Side-chain changes in an antibody Fv modelled against a heme-binding protein

The target was a heme-binding protein, of which the sequence studied may represent a single domain. Its site combined helical surface with neighbouring loops and a small stretch of strand. All structures and rankings came from computation, and none was measured experimentally.

Target sequence: MSTTIKTLQLADARRIIAAATKKAEEIKQPMCIAVADAGGNLLAFERMENAWMGSIDISQKKAWTSRAFDIETGQLAAHSQSGGQFFGIHASNDGKVMIFAGGIPIKQDDKVIGSIGVSGGSGEQDHSVAEAGAAAF

Starting antibody Fv: VH: EVQLVQSGGGLVQPGRSLRLSCTASGFTFDDYAMSWVRQAPGKGLEWVGFIRNKANGGTTEYAASVKGRFTISRDDSKSIAYLQMNSLKTEDTAVYYCTRLPFMFDYWGQGTLVTVSS VL: DVVMTQSPLSLPVTPGEPASISCRSSQSLETEYYTASVDWYLQKPGQSPQLLIYLTSNRASGVPDRFSGSGSGTDFTLKISRVEAEDVGVYYCMQLDKKGRYTFGPGTKVDIK

Backbone model:
Amino acid sequence: MSTTIKTLQLADARRIIAAATKKAEEIKQPMCIAVADAGGNLLAFERMENAWMGSIDISQKKAWTSRAFDIETGQLAAHSQSGGQFFGIHASNDGKVMIFAGGIPIKQDDKVIGSIGVSGGSGEQDHSVAEAGAAAF
Amino acid sequence: EVQLVQSGGGLVQPGRSLRLSCTASGFTFDDYAMSWVRQAPGKGLEWVGFIRNKANGGTTEYAASVKGRFTISRDDSKSIAYLQMNSLKTEDTAVYYCTRLPFMFDYWGQGTLVTVSS
Amino acid sequence: DVVMTQSPLSLPVTPGEPASISCRSSQSLETEYYTASVDWYLQKPGQSPQLLIYLTSNRASGVPDRFSGSGSGTDFTLKISRVEAEDVGVYYCMQLDKKGRYTFGPGTKVDIK
């Protein structure tokens, strides 16, 4: 027996990215912003002018990580430190698991329907930009 | 249905040993870390330790209060987690809960009372 | 090294009214890379603890939407929008420290007055 799942649509992703971009501009920190659908696949992506090239990959992997484990990447980081239950998780999945802030799952009716990943500044900046994007859904 | 059914426990004298068992069903045991949490009579909850699943190394972590005296192990073929308690002290008297540990303690066993008294 | 406190330790409530429980950690676990969070557990009289809220604000499966969690840094809150008789028990917050160790708060006993 199959079931249906809800997922973000492109129009949702564009709205999310616009809000995240606005927040990044307010804090004057160029970012890479990725939105993934319910399957963890890239739905939309934006690199702001002067955002780090390395953040292109990292933002997308933060979105993927957040959907793959249904957790903020900053929260996963706390569980992934030496002595933590998930220490070493960052080496799994061919290195796709990001264990630092900036990834947030996007929910509707208590179900994760996609995610946002942001990279380009400090963990606090990445997280705040991701929050602003997720809130615009 | 996820179930954690505990056994073992009882009254023991200080300095003695006891082993608790936690039998899991309704999920793929091998995919989960397992943890023990205790509650002294009339007191709050205290984490005891956990054991990682094999994919994450199968290693253990312990609270300072029990490190060196308690050992957590697992038998994945039987879906059982164990808590071996050695050199028991009166302050180890508590109800002991086994728990499943993905990111938090999401399912709890029924609890097993251990009383350490002369 | 982290100490968790809860306020109040005892909370008499009238059914139908809201309730709020505060949880505070002795130091922030937030860094540039890590986001602090707490989990909330309810232990009803004579029962094992049960998960209510995980990772600060996510309701566990089967938990009614009258329960909500929030907070950041060192300060976290569990709210019950309209208390029901079945909500009596002891509520514990819990935080994971940076070394992977778990620390529970002392508990808040919620009773019908």

Residues are numbered sequentially along each chain, without an antibody numbering scheme. In the starting model, the heavy chain met the target's G83–F86 loop and the adjoining surface around I71 and H79. The light chain lay along the G74–H79 helix and reached A101, K107, D110 and E124 of the target. Each candidate was compared with the parent sequence, meaning the best design up to that point.

1. Heavy-chain F50D + F103W with light-chain E32T ranked lower than the starting sequence. Heavy-chain F50, in CDR-H2, had rested against target Q85, and F103, in CDR-H3, against target F69, I71, L76, H79 and F86. Light-chain E32 had made backbone hydrogen bonds with target G123 and E124. The candidate could not be placed reliably, so a new charge beside Q85 and a bulkier ring at heavy-chain 103 remained only possible causes.

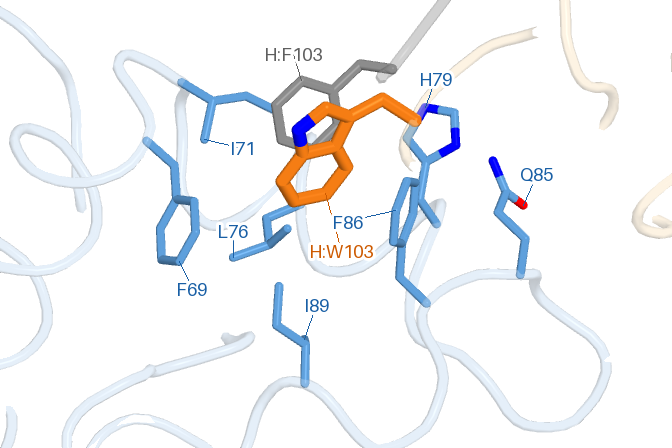
Heavy-chain F103W is shown near target F69, I71, L76, H79 and F86, with the old side chain in gray, the new one in orange and target residues in blue. The close-ups each come from a single predicted structure, whose polar contacts are dashed; only those that persist from model to model count as bonds in the text.

2. Heavy-chain F50L with light-chain L55F also ranked lower. The first change removed the aromatic ring beside target Q85. The second added one in CDR-L2, where leucine had contacted target I71 and Q75 and hydrogen-bonded to Q75 through its backbone. Both preserved hydrophobicity while altering shape, but no dependable model emerged to show which mattered.

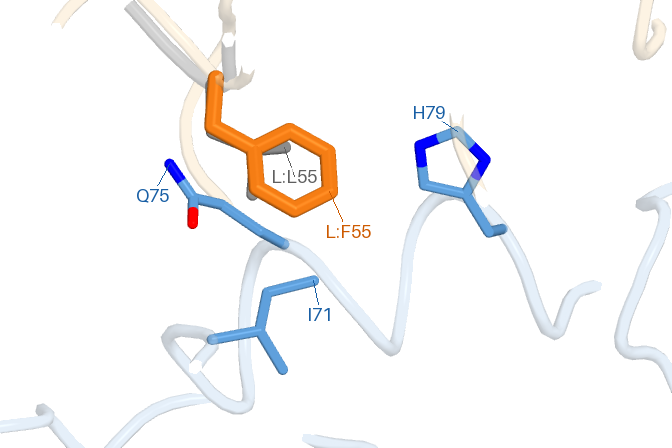
Light-chain L55F is shown with target I71, Q75 and H79.

3. Heavy-chain P102K with light-chain L96I ranked far higher and became the parent sequence. In CDR-L3, leucine had touched target H79, whereas isoleucine reached both A78 and H79, suggesting that its earlier branching suited the helix surface. Heavy-chain K102 kept the proline's backbone hydrogen bond to target Q85, while neighbouring L101 lost its own. Releasing the proline's constraint may also have helped, and the two contributions could not be separated.

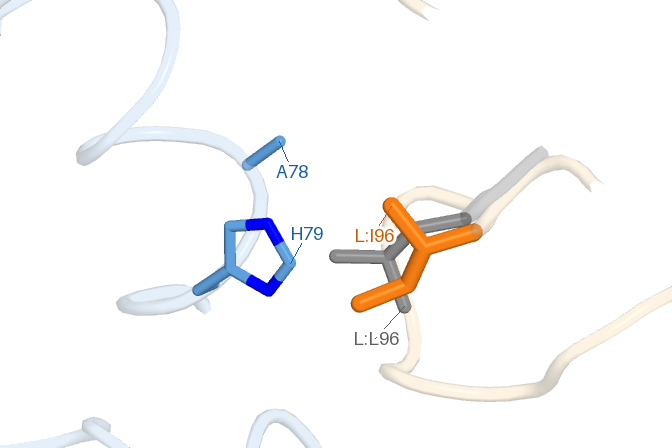
Light-chain L96I is shown beside target A78 and H79.

4. With heavy-chain F103L and light-chain Y33F + G100S, the ranking fell far below the parent's. Heavy-chain F103 had occupied the patch formed by target I71, L76, H79 and F86. Light-chain Y33, in CDR-L1, had lain against target F100 and paired its backbone with A101, while light-chain G100 only grazed target G83 and G84. Losing the ring at heavy-chain 103 was a plausible cause, although the binding geometry was too uncertain to confirm it.

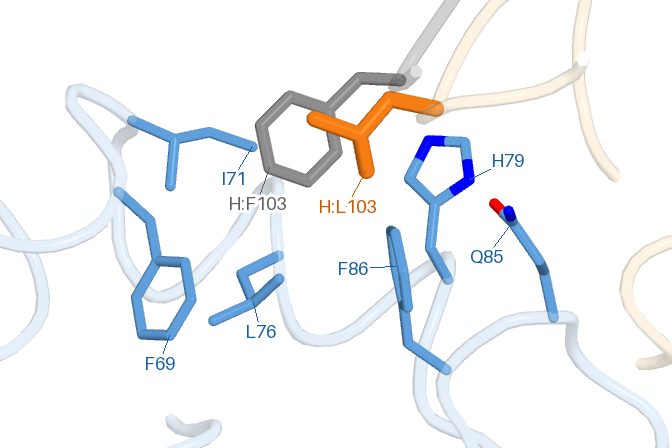
Heavy-chain F103L is shown among target F69, I71, L76, H79, Q85 and F86.

5. Heavy-chain F103L with light-chain L55M + R59K likewise ranked far lower. Leucine retained target I71, H79 and F86 and made a backbone hydrogen bond to Q85, but did not reach L76. Light-chain M55 kept its contacts with target I71 and Q75, whereas K59 scarcely met target D110, with which arginine had formed a salt bridge. Some backbone bonds shifted or appeared elsewhere. Poorer filling of the hydrophobic patch and the lost ion pair could each have contributed.

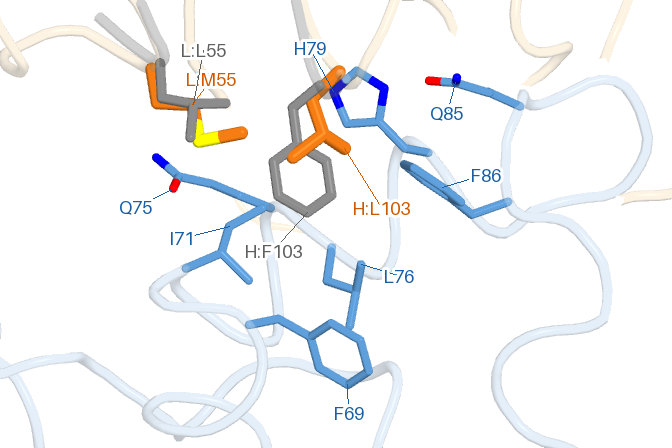
Heavy-chain F103L and light-chain L55M are shown with target I71, Q75, L76, H79 and F86.

6. Light-chain N58S + G100D ranked lower than the parent sequence. Serine preserved the hydrogen bond from CDR-L2 to target K107. Aspartate made no persistent target contact, where glycine had brushed target G83 and G84. These small differences did not explain the result, though replacing a flexible glycine may have disturbed CDR-L3.

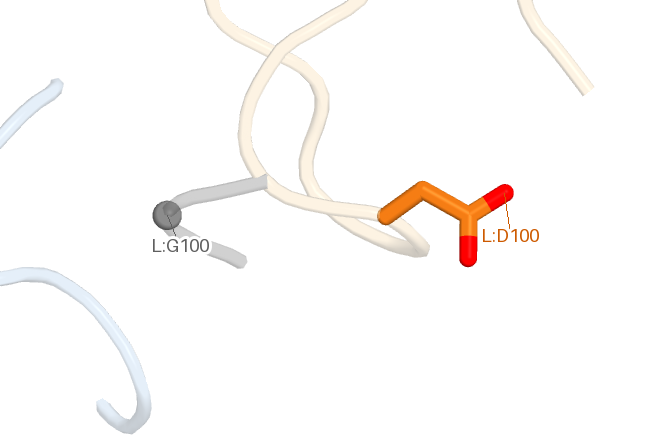
Light-chain G100D is shown with the old binder laid onto the new pose and no target residue close enough to be drawn.

7. The single change heavy-chain R52N lowered the ranking. From CDR-H2, arginine had hydrogen-bonded to the backbone of target G83, G84 and Q85, but asparagine reached only Q85. Light-chain Y33 also lost contact with target F100, and new hydrogen bonds elsewhere, including one from light-chain T35 to target E72, did not compensate. Arginine's length and multiple donors appeared to suit this glycine-rich loop, whose backbone is readily accessible.

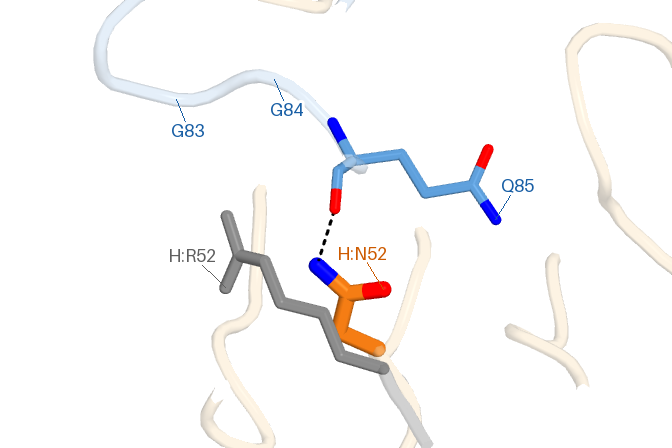
Heavy-chain R52N is shown against target G83, G84 and Q85.

8. Heavy-chain L101F with light-chain T35A + R59N ranked far lower. The changes enlarged a side chain touching target Q85, trimmed a threonine that sat against target G74 and paired with its backbone, and removed the positive partner of target D110. No trustworthy arrangement of the complex was obtained, leaving crowding, lost packing and lost charge pairing all possible.

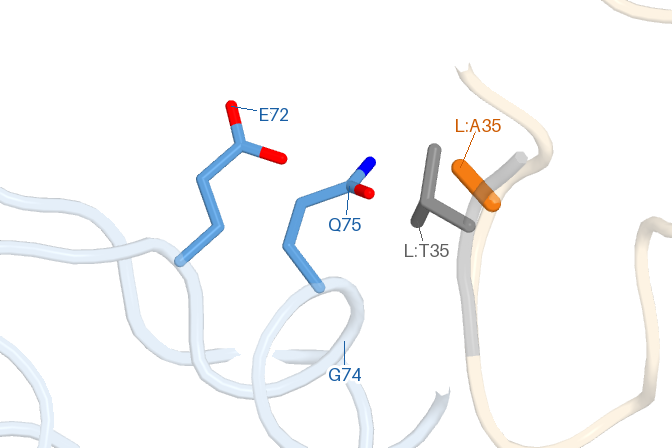
Light-chain T35A is shown near target E72, G74 and Q75.

9. For light-chain Y34G + L55I, the ranking was lower. Tyrosine had covered target G74, A77, A78 and Q81, whereas glycine came only marginally close to G74 and A101. Neighbouring light-chain T35 also lost its backbone bond with target G74. Because I55 kept the contacts with target I71 and Q75, the likelier cause was removal of a broad ring from a helix face made of small residues.

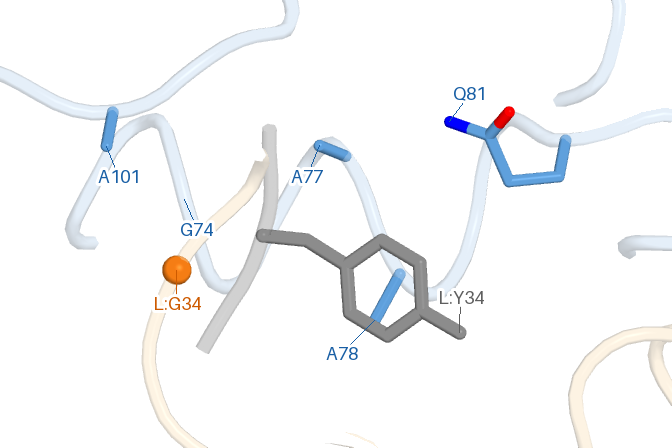
Light-chain Y34G is shown with target G74, A77, A78, Q81 and A101.

10. Heavy-chain F103Y with light-chain Y33F ranked lower. Heavy-chain Y103 held target I71, H79 and F86, lost L76 and gained a backbone hydrogen bond to Q85. Light-chain F33 preserved the contacts with target F100 and A101, and light-chain T35 gained target E72 and H127. The backbone bond to target Q85 from heavy-chain K102 moved to L101. With so much retained, the contacts gave no clear reason for the decline.

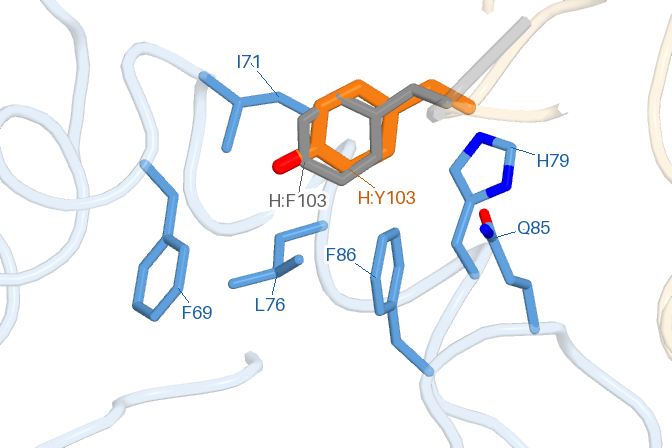
Heavy-chain F103Y is shown among target F69, I71, L76, H79, Q85 and F86.

11. Light-chain I96S, made alone, ranked far lower. Isoleucine had supplied a nonpolar surface against target A78 and H79, and with serine the model no longer settled on a credible pose. A small polar side chain presumably left this part of the helix uncovered, which pointed to light-chain 96 as an important hydrophobic anchor.

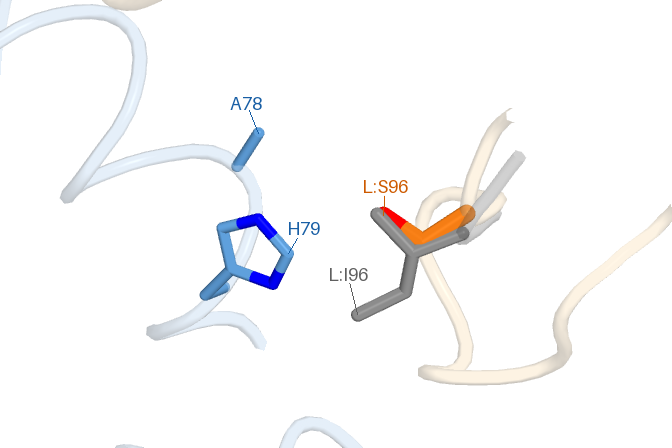
Light-chain I96S is shown beside target A78 and H79.

12. Light-chain K98L, made alone, ranked higher and was carried forward as the parent sequence. This CDR-L3 lysine had only skimmed target Q81 and S82, whereas leucine settled against target A78. Light-chain Y34 gave up its own contact with A78, and light-chain E32 gained a backbone bond with target G123. Exchanging a largely unengaged charge for a nonpolar group beside the alanine's methyl probably accounted for the gain.

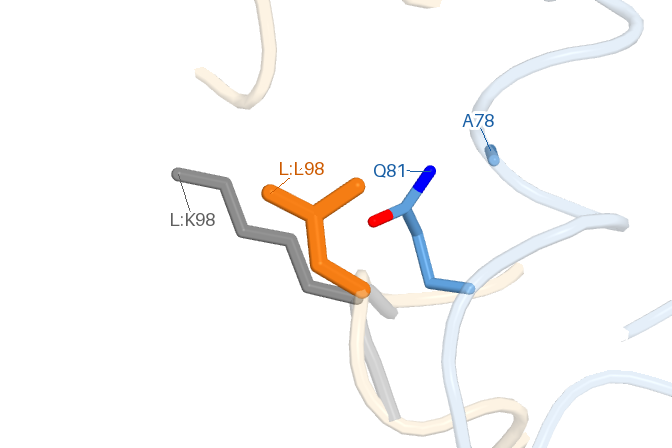
Light-chain K98L is shown with target A78 and Q81.

13. Heavy-chain R52W with light-chain T35N ranked far lower than the new parent. Tryptophan's rigid ring, with its one donor, was unlikely to reproduce arginine's bonds to the backbone of target G83, G84 and Q85. Asparagine replaced the branched threonine lying against target G74. The predicted placement was unreliable, so neither effect could be observed directly.

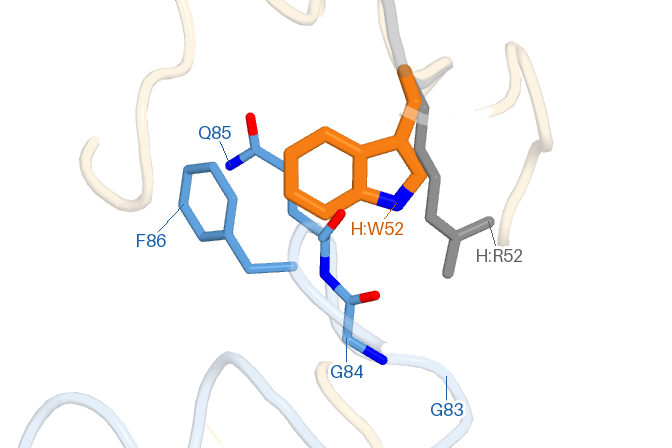
Heavy-chain R52W is shown near target G83, G84, Q85 and F86, with the variant laid onto the earlier design's pose.

14. Heavy-chain R52I with light-chain Y34Q also fell far lower in the ranking. Isoleucine still touched target Q85 but made none of arginine's hydrogen bonds, and heavy-chain F50 and E61 lost target Q85 and G83, respectively. Glutamine contacted target A77 and A78 but lacked tyrosine's packing and hydrogen bond with Q81, while light-chain L98 lost A78. The weakened hold on the loop agreed with candidate 7, although either change could have contributed.

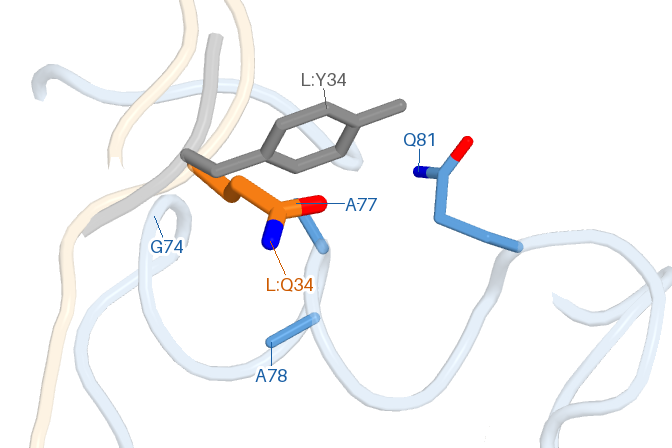
Light-chain Y34Q is shown with target G74, A77, A78 and Q81.

15. Heavy-chain F103Y with light-chain E30S + A36P ranked higher and replaced the parent sequence. Tyrosine kept target I71, H79 and F86, gave up L76 and hydrogen-bonded to the backbone of F69. Neither light-chain 30 nor 36 contacted the target steadily before or after, yet CDR-L1 shifted its contacts. Light-chain T31 gained hydrogen bonds with target E124, Y34 regained target A78, and E32 lost target G123. Proline may have helped to shape that loop. Since F103Y also appeared in the lower-ranking candidate 10, it could not be credited alone.

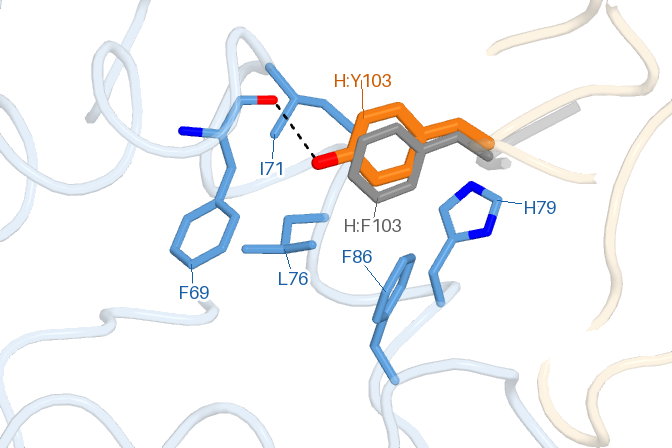
Heavy-chain F103Y is shown among target F69, I71, L76, H79 and F86.

Candidate 15 was the best design overall, with a confidently predicted interface and a ranking far higher than the start. It carried heavy-chain P102K + F103Y and light-chain E30S + A36P + L96I + K98L.

Final sequence: VH: EVQLVQSGGGLVQPGRSLRLSCTASGFTFDDYAMSWVRQAPGKGLEWVGFIRNKANGGTTEYAASVKGRFTISRDDSKSIAYLQMNSLKTEDTAVYYCTRLKYMFDYWGQGTLVTVSS VL: DVVMTQSPLSLPVTPGEPASISCRSSQSLSTEYYTPSVDWYLQKPGQSPQLLIYLTSNRASGVPDRFSGSGSGTDFTLKISRVEAEDVGVYYCMQIDLKGRYTFGPGTKVDIK

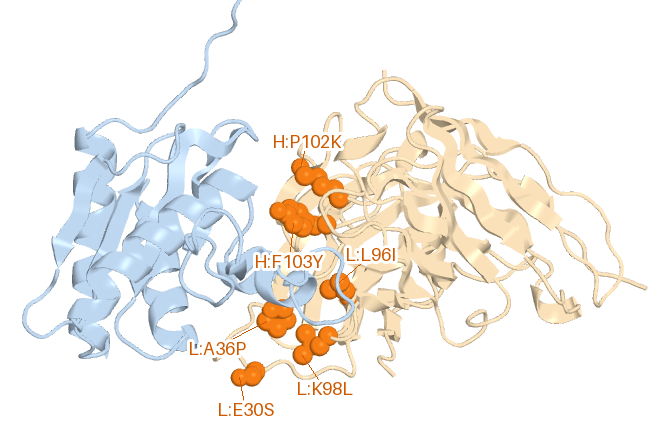
The whole final complex is shown with the target in pale blue, the binder in pale orange and side chains that differ from the start as orange spheres.

Taken together, the predictions favored a long hydrogen-bond donor, arginine, at heavy-chain 52 for the target's G83–Q85 backbone, with heavy-chain F50 and L101 flanking Q85. They favored branched nonpolar side chains at light-chain 96 and 98 against target A78 and H79. Single changes supported heavy-chain 52 and light-chain 96 and 98 directly, whereas the remaining preferences rested on combinations. These included phenylalanine or, in a suitable background, tyrosine at heavy-chain 103 for target I71, H79 and F86, and tyrosine at light-chain 34 over target A77, A78 and Q81. The best model also used CDR-L1 backbone pairing with target G74, A101 and E124, and light-chain L55 against target I71 and Q75.

The predictions disfavored replacing heavy-chain R52 with asparagine or placing a small polar residue at light-chain 96. With less certainty, they also disfavored hydrophobic residues at heavy-chain 52, leucine or tryptophan at heavy-chain 103, and removal of the ring at light-chain 34.